# Shaping a minibinder against a bacterial cofactor biosynthesis domain

The starting design is a helical minibinder of 71 residues, resting against loops of a bacterial dinitrogenase iron-molybdenum cofactor biosynthesis domain-containing protein.

Target sequence: MMKAAFACWQNRIAPVFDVARHVRLVEAANGRIISETDAELPGDSPDEKALHLAGFGVDTLVCGAISRFVQAVIAARGIAVVPFVAGDLRDVMDAWVHEGLDDRAFAMPGCCRWRRGRGRHGRHYRHRAAQTF

Starting binder: SKEEMYRILELAEKMKGEPTPKERRIARILVDEIAPGIPEATAEFTADWIIENPELRKEFVKVLKRKLEAQ

Predicted structure:
């Protein structure tokens, strides 16, 4: 039903997608993860990374920092990009499946992404990345 | 400049992984070249990871070398 790639480095969301080599592919439906598969992003060019993501059949990429150019290349293939996410890979995946990542829960430090939903709580989700140590 | 960037990449390859002012400047240059325009605190967060993680640092160097060769 929904399929996403999570750019990862070890047990965490990779800090910069432009240099990421690994993704966790997650299929989810009805608030549950149906499958998880690790895959590689070989190649160094944005076009090669986008081609591989498209070949995996994902509709969404969840990643850390990403250059405007690389984000545009991926979006041009119809893949939604959820950027500037930080945290433990498992925690991010679980949040995506249950609640989505459209607010402040896993924003990278200093990222203005959480500003759209920040007015309700003011919880500083940048600490979740630090707390996963 | 292209020449200056090759020098920076050589320095990055020799980093000890210590958060000295010199290593922070080098790491920050790598971030700014790969992902220009990201928020300042995001760039500092990423630079710290580059200093602490040699394998991540190698990937930054590899990508930047490819970008320089394509110019």

The binder's helix 3 lies against target F84, M108 and P109, while helix 4 covers target W9, P15, V16 and V19 and forms salt bridges with target R21 and D44. Helix 2 and the loop after it also make contact. All structures and outcomes here come from computed models of the complex, not from measurements. Mutations are always in the binder, and target residues are identified as such.

## The central helices

What happens with T to Y at position 42, in helix 3?

The modelled interface improves, and the mutation is kept. T42 lay against target F84 and M108 and hydrogen-bonded to the backbone of target P109, whereas Y42 only grazes target V85 and A86. E59 gains contact with target W9, but other packing is lost, so the contacts do not explain the gain.

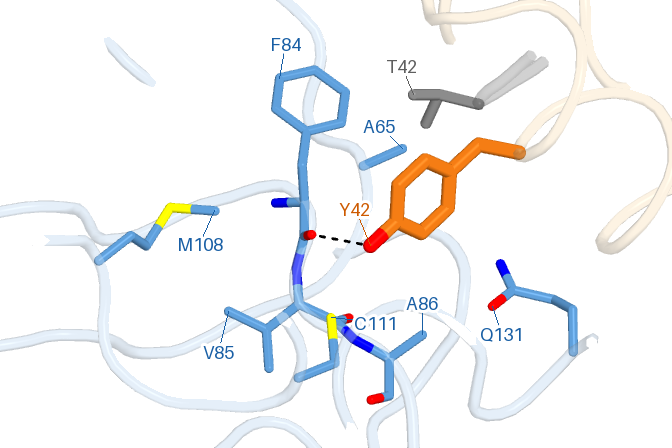
T to Y at position 42, with the old side chain gray, the new one orange and target residues, including F84, V85 and A86, blue. Each close-up shows one of several predicted models, with close polar atoms joined by dashes; the text goes by what most predictions agree on, which may be fewer bonds.

How about N to V at position 53 with L to I at position 56?

This candidate ranks far lower than the best design so far. In the loop, V53 presses more closely on target W9 than N53 did. In helix 4, I56 keeps target W9 but loses target P15. Leucine's shape may fit better, though neither mutation is tested alone.

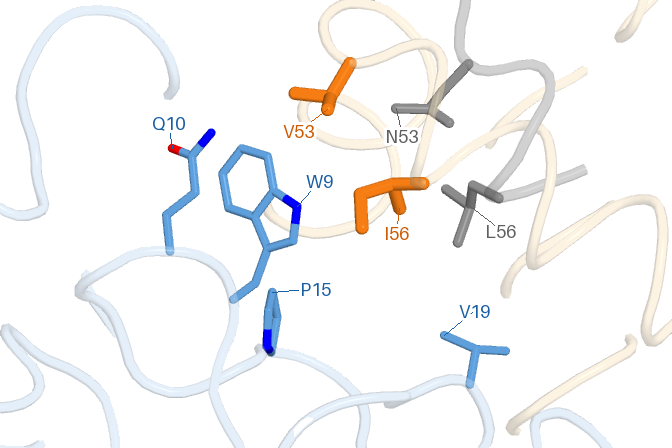
N to V at position 53 and L to I at position 56, near target W9 and P15.

What follows from L to E at position 11, I to A at position 34 and T to I at position 46?

The modelled interface improves greatly, and all three carry forward. Position 11 has no steady contact before or after. Position 34, in helix 2, trades target D18 for target V19, and position 46, which only brushed target P15 and V16, now meets target M108. The binder shifts, with Y42 now against target F84 and M108 through G110. Better matching of nonpolar surfaces may be responsible, but no single mutation can take the credit.

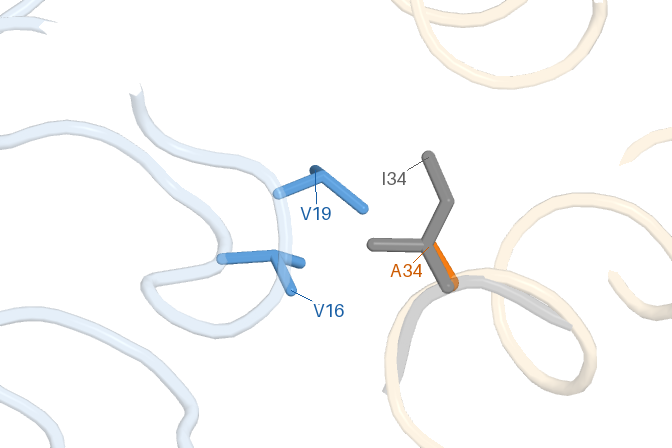
I to A at position 34, near target V16 and V19, with the old binder laid onto the new pose.

What does Y to D at position 42 do?

The candidate ranks lower. D42 still touches target F84 and M108 and gains a hydrogen bond to the backbone of target G110, but loses target P109. A carboxylate probably suits this largely nonpolar patch less well than an aromatic ring.

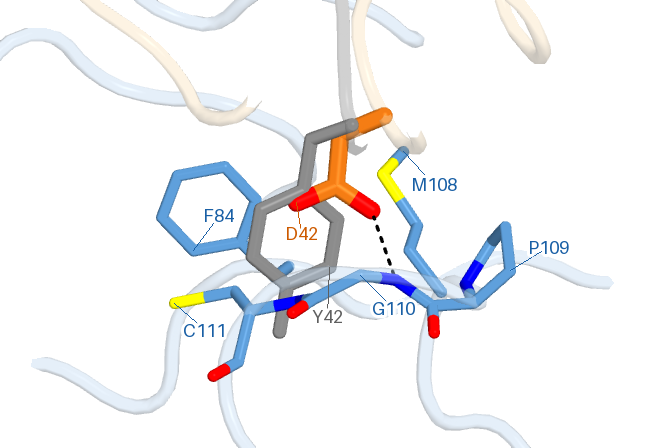
Y to D at position 42, beside target F84, M108, P109 and G110.

## Helix 4 and the loop before it

How does R to W at position 66 fare?

The modelled interface deteriorates sharply. R66 formed a salt bridge with target D44 and a hydrogen bond to the backbone of target V19, while W66 simply rests on target G43 and D44. Those polar links appear worth keeping, even though they put arginine near the like charge of target R21.

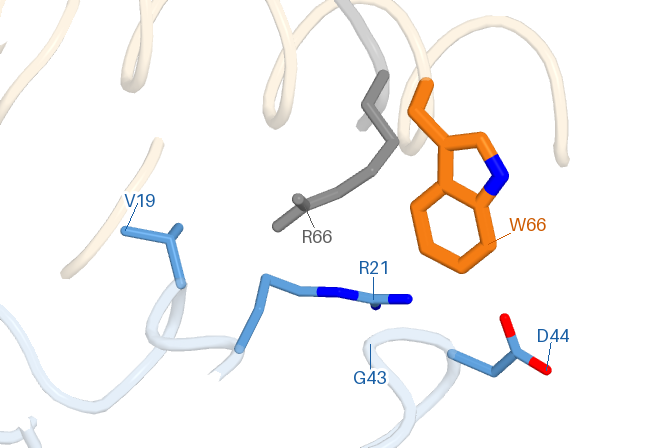
R to W at position 66, among target V19, R21, G43 and D44.

And L to S at position 56 with E to K at position 59?

The pair ranks far lower. Small, polar S56 loses target P15 and scarcely reaches target W9, while K59 touches that tryptophan as E59 did. Lost nonpolar cover is a plausible cause, though the charge reversal may contribute.

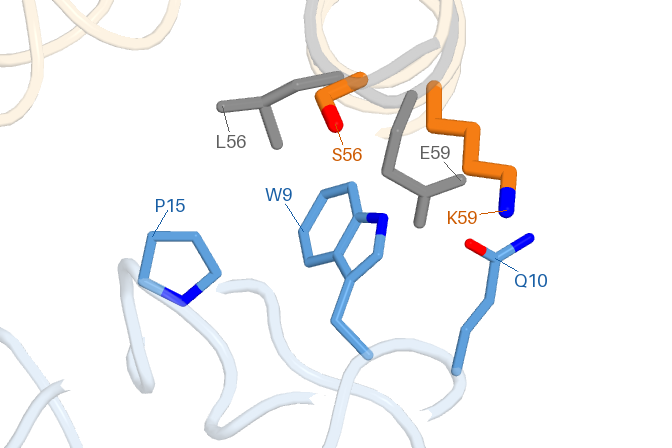
L to S at position 56 and E to K at position 59, near target W9 and P15.

What comes of N to R at position 53 with E to D at position 59?

The result is a large deterioration of the modelled interface. R53 leaves the edge of target W9 and hydrogen-bonds to the backbone of target F133. The shorter D59 exchanges packing against target W9 for a hydrogen bond, and E55 also loses that ring. The new bonds apparently do not compensate.

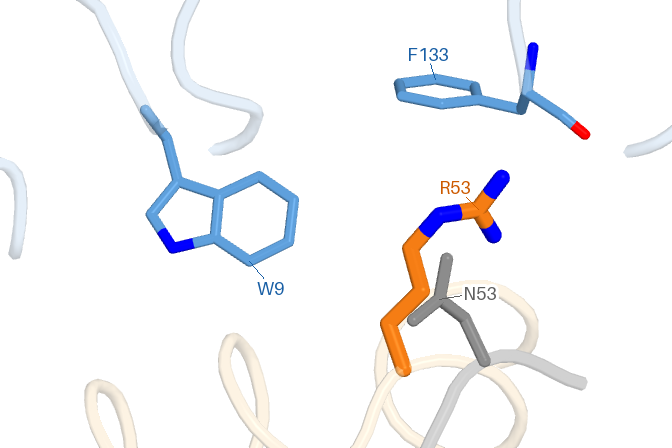
N to R at position 53, with target W9 and F133.

## Helix 3 and its neighbours

What is the effect of A to I at position 34 with Y to N at position 42?

This candidate ranks much lower. I34 keeps target V19 and adds target V16. N42 hydrogen-bonds to the backbone of target M108 but gives up target P109 and G110. As with aspartate, a small polar residue may be a poor substitute for the ring, although I34 could share the blame.

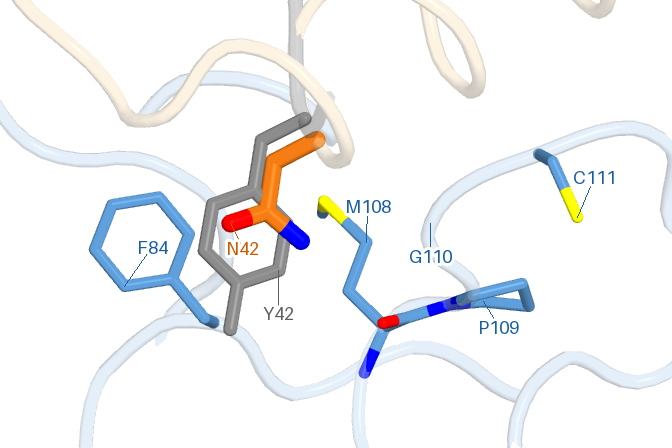
Y to N at position 42, beside target F84, M108, P109 and G110.

What about F to I at position 45, D to W at position 48 and L to V at position 56?

The modelled interface deteriorates greatly. F45 covered target M108, P109 and F133, but I45 only skims the proline. V56 loses target P15, and position 48 still has no steady contact. The binder shifts and I38 and P39 lose target F84, so the damage is hard to assign.

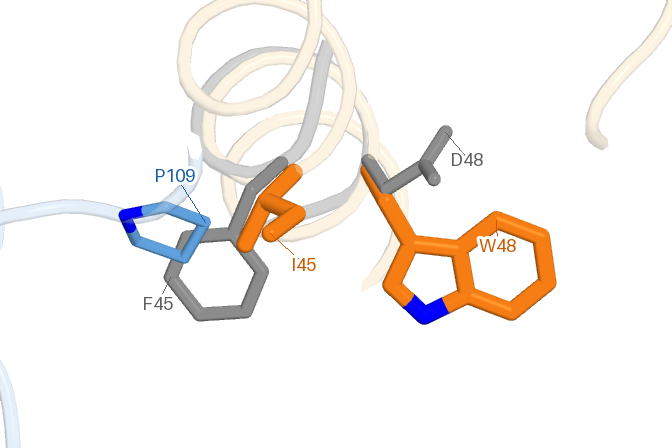
F to I at position 45 and D to W at position 48, with target P109 and the old binder laid onto the new pose.

How do D to E at position 32 and F to A at position 45 fare?

The candidate ranks higher and becomes the best design so far. Position 32 makes no steady contact either way. A45 keeps only target P109, but neighbouring W49 gains target A86 and M108, and Y42 gains target C111. Alanine may make room for these rings to settle, though its effect is not isolated.

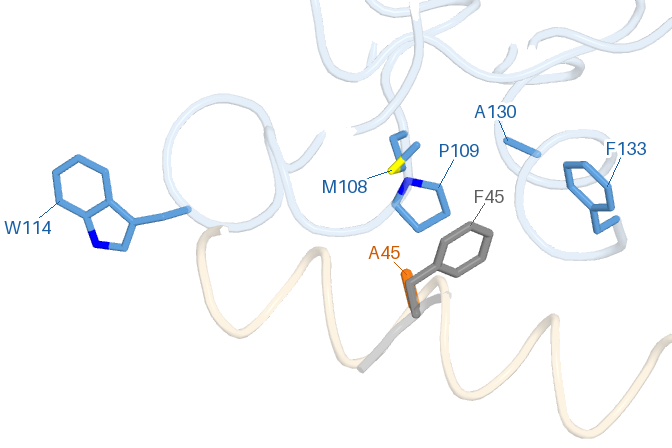
F to A at position 45, near target M108, P109 and F133.

What follows from P to V at position 39 with A to L at position 41?

Together they rank far lower. L41 touches target G110 just as alanine did, while V39 loses proline's contact with target F84. I38 also leaves that ring, and Y42 loses target M108. The rigid proline may help shape the loop leading into helix 3.

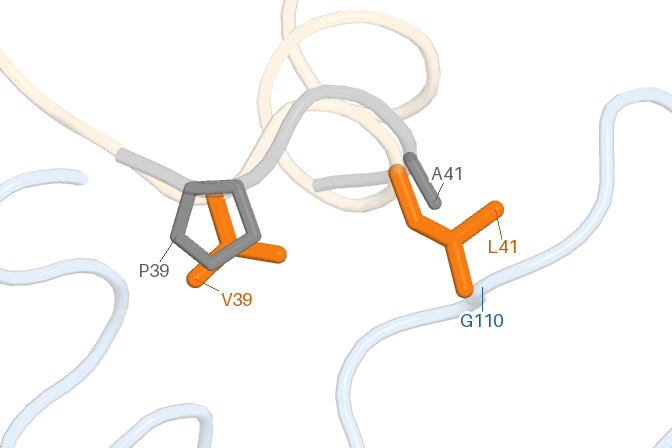
P to V at position 39 and A to L at position 41, with target G110 and the old binder laid onto the new pose.

What does W to E at position 49 do?

The modelled interface deteriorates. W49 spanned target P15, A86, M108, P109 and F133 and hydrogen-bonded to the backbone of target Q131. E49 instead forms a salt bridge with target R12, which probably cannot replace such broad nonpolar contact.

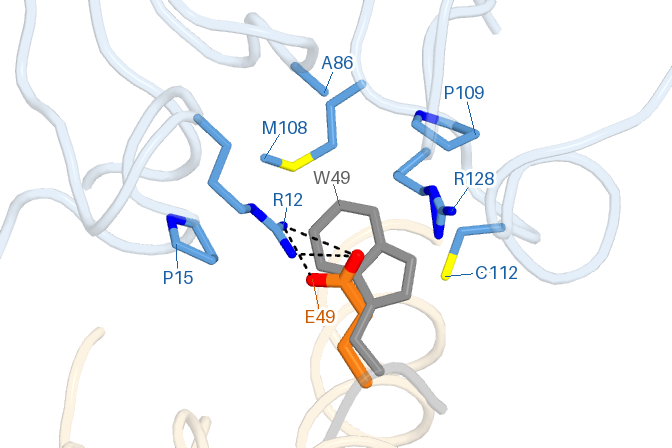
W to E at position 49, among target R12, P15, A86, M108 and P109.

## Across the binding face

How about A to Y at position 35 with L to M at position 56?

This pairing ranks much lower. Loop residue A35 sat on target V16, whereas Y35 hydrogen-bonds to target D18 and reaches target A65, I66 and S67. M56 loses leucine's close fit against target W9, P15 and F133. The binder shifts, perhaps to accommodate the bulky tyrosine.

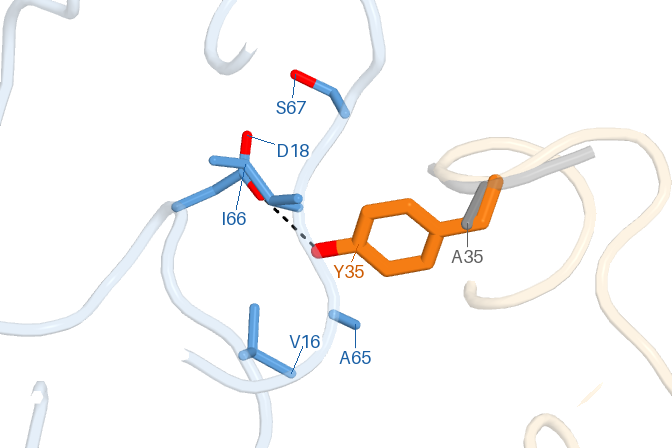
A to Y at position 35, near target V16, D18 and I66, with the old binder laid onto the new pose.

What happens with W to I at position 49, E to M at position 55 and V to I at position 63?

The modelled interface deteriorates severely, and the binder cannot be placed reliably. Previously E55 brushed target W9 and Q10, and V63 touched target V19. Removing the broad W49 ring is a plausible cause, but the new contacts are unknown.

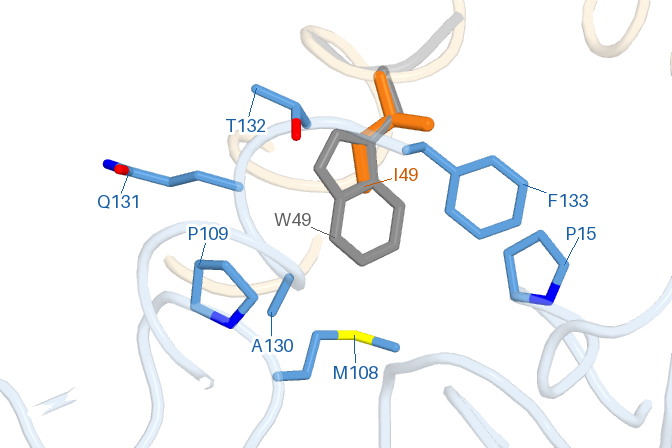
W to I at position 49, laid onto the earlier pose near target P15, M108 and F133.

And A to F at position 34, E to L at position 59 and F to V at position 60?

The candidate ranks far lower, with a pose too uncertain to interpret. A34 sat against target V19, E59 hydrogen-bonded to target W9, and F60 covered target P15 and V16. Crowding, a lost hydrogen bond and reduced cover could each contribute.

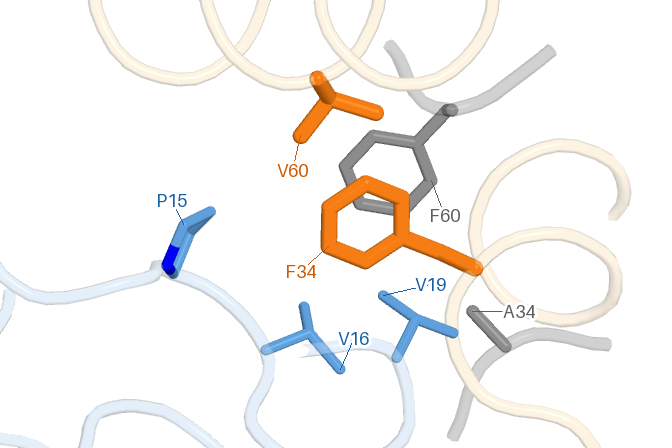
A to F at position 34 and F to V at position 60, with target P15, V16 and V19.

What is the effect of A to E at position 45?

The modelled interface deteriorates sharply. E45 still touches target P109, but A34, A35 and Y42 lose target V19, V16 and C111 respectively, while other contacts form. A charge beside the nonpolar proline may unsettle the wider fit.

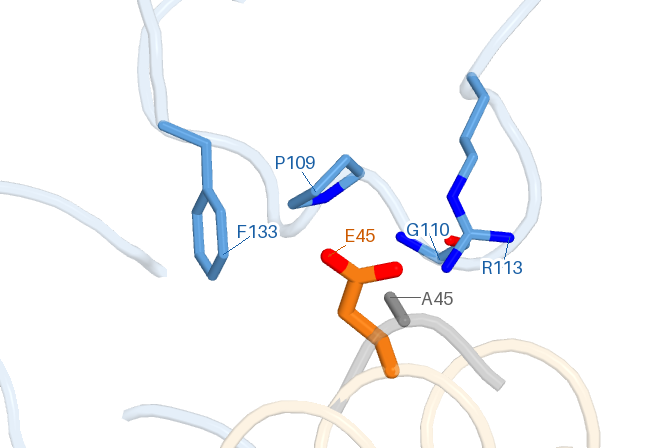
A to E at position 45, near target P109, G110, R113 and F133.

What comes of P to D at position 19 with N to D at position 53?

This candidate ranks lower. Binder position 19 makes no steady contact in either form. N53 grazed target F133, whereas D53 forms a salt bridge with target R12. W49 loses target A86 and its hydrogen bond to target Q131, which may outweigh the bridge, though removing the loop proline could also matter.

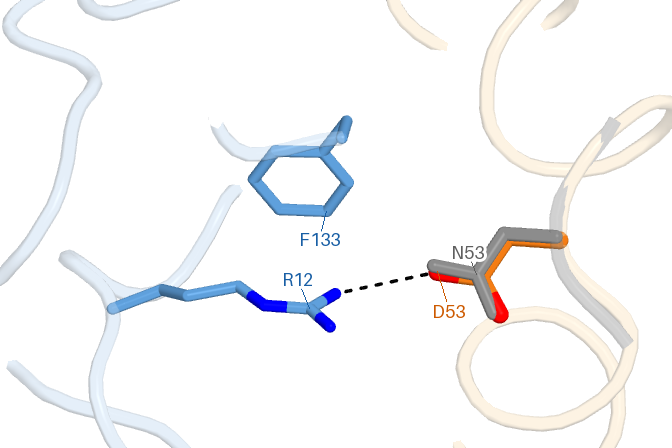
N to D at position 53, with target R12 and F133.

## The whole interface

The best design overall ranks far higher than the start and has a confidently predicted interface. It carries E11, E32, A34, Y42, A45 and I46.

Final binder: SKEEMYRILEEAEKMKGEPTPKERRIARILVEEAAPGIPEAYAEAIADWIIENPELRKEFVKVLKRKLEAQ

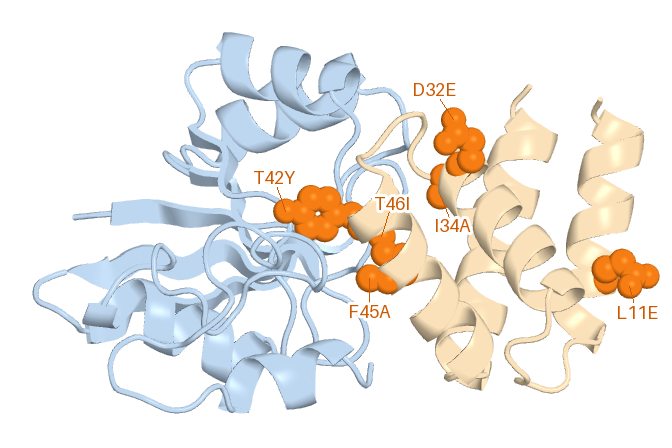
The final complex, with the target pale blue, the binder pale orange and the mutated side chains as orange spheres.

The predictions favor aromatic rings on helix 3, with Y42 over target F84 and M108 through C111, and W49 among target P15, A86, M108 and F133. Nonpolar I46 lies alongside, and I38 and P39 cover target F84. Small residues are favored at binder positions 34, 35 and 45, although most of that evidence comes from combined mutations.

On helix 4, the favored design keeps nonpolar L56, F60 and V63 along target W9, P15, V16 and V19, with E59 against target W9 and R66 paired with target D44. The predictions argue against acidic residues at binder positions 42, 45 and 49, and against giving up broad packing for a new hydrogen bond or salt bridge.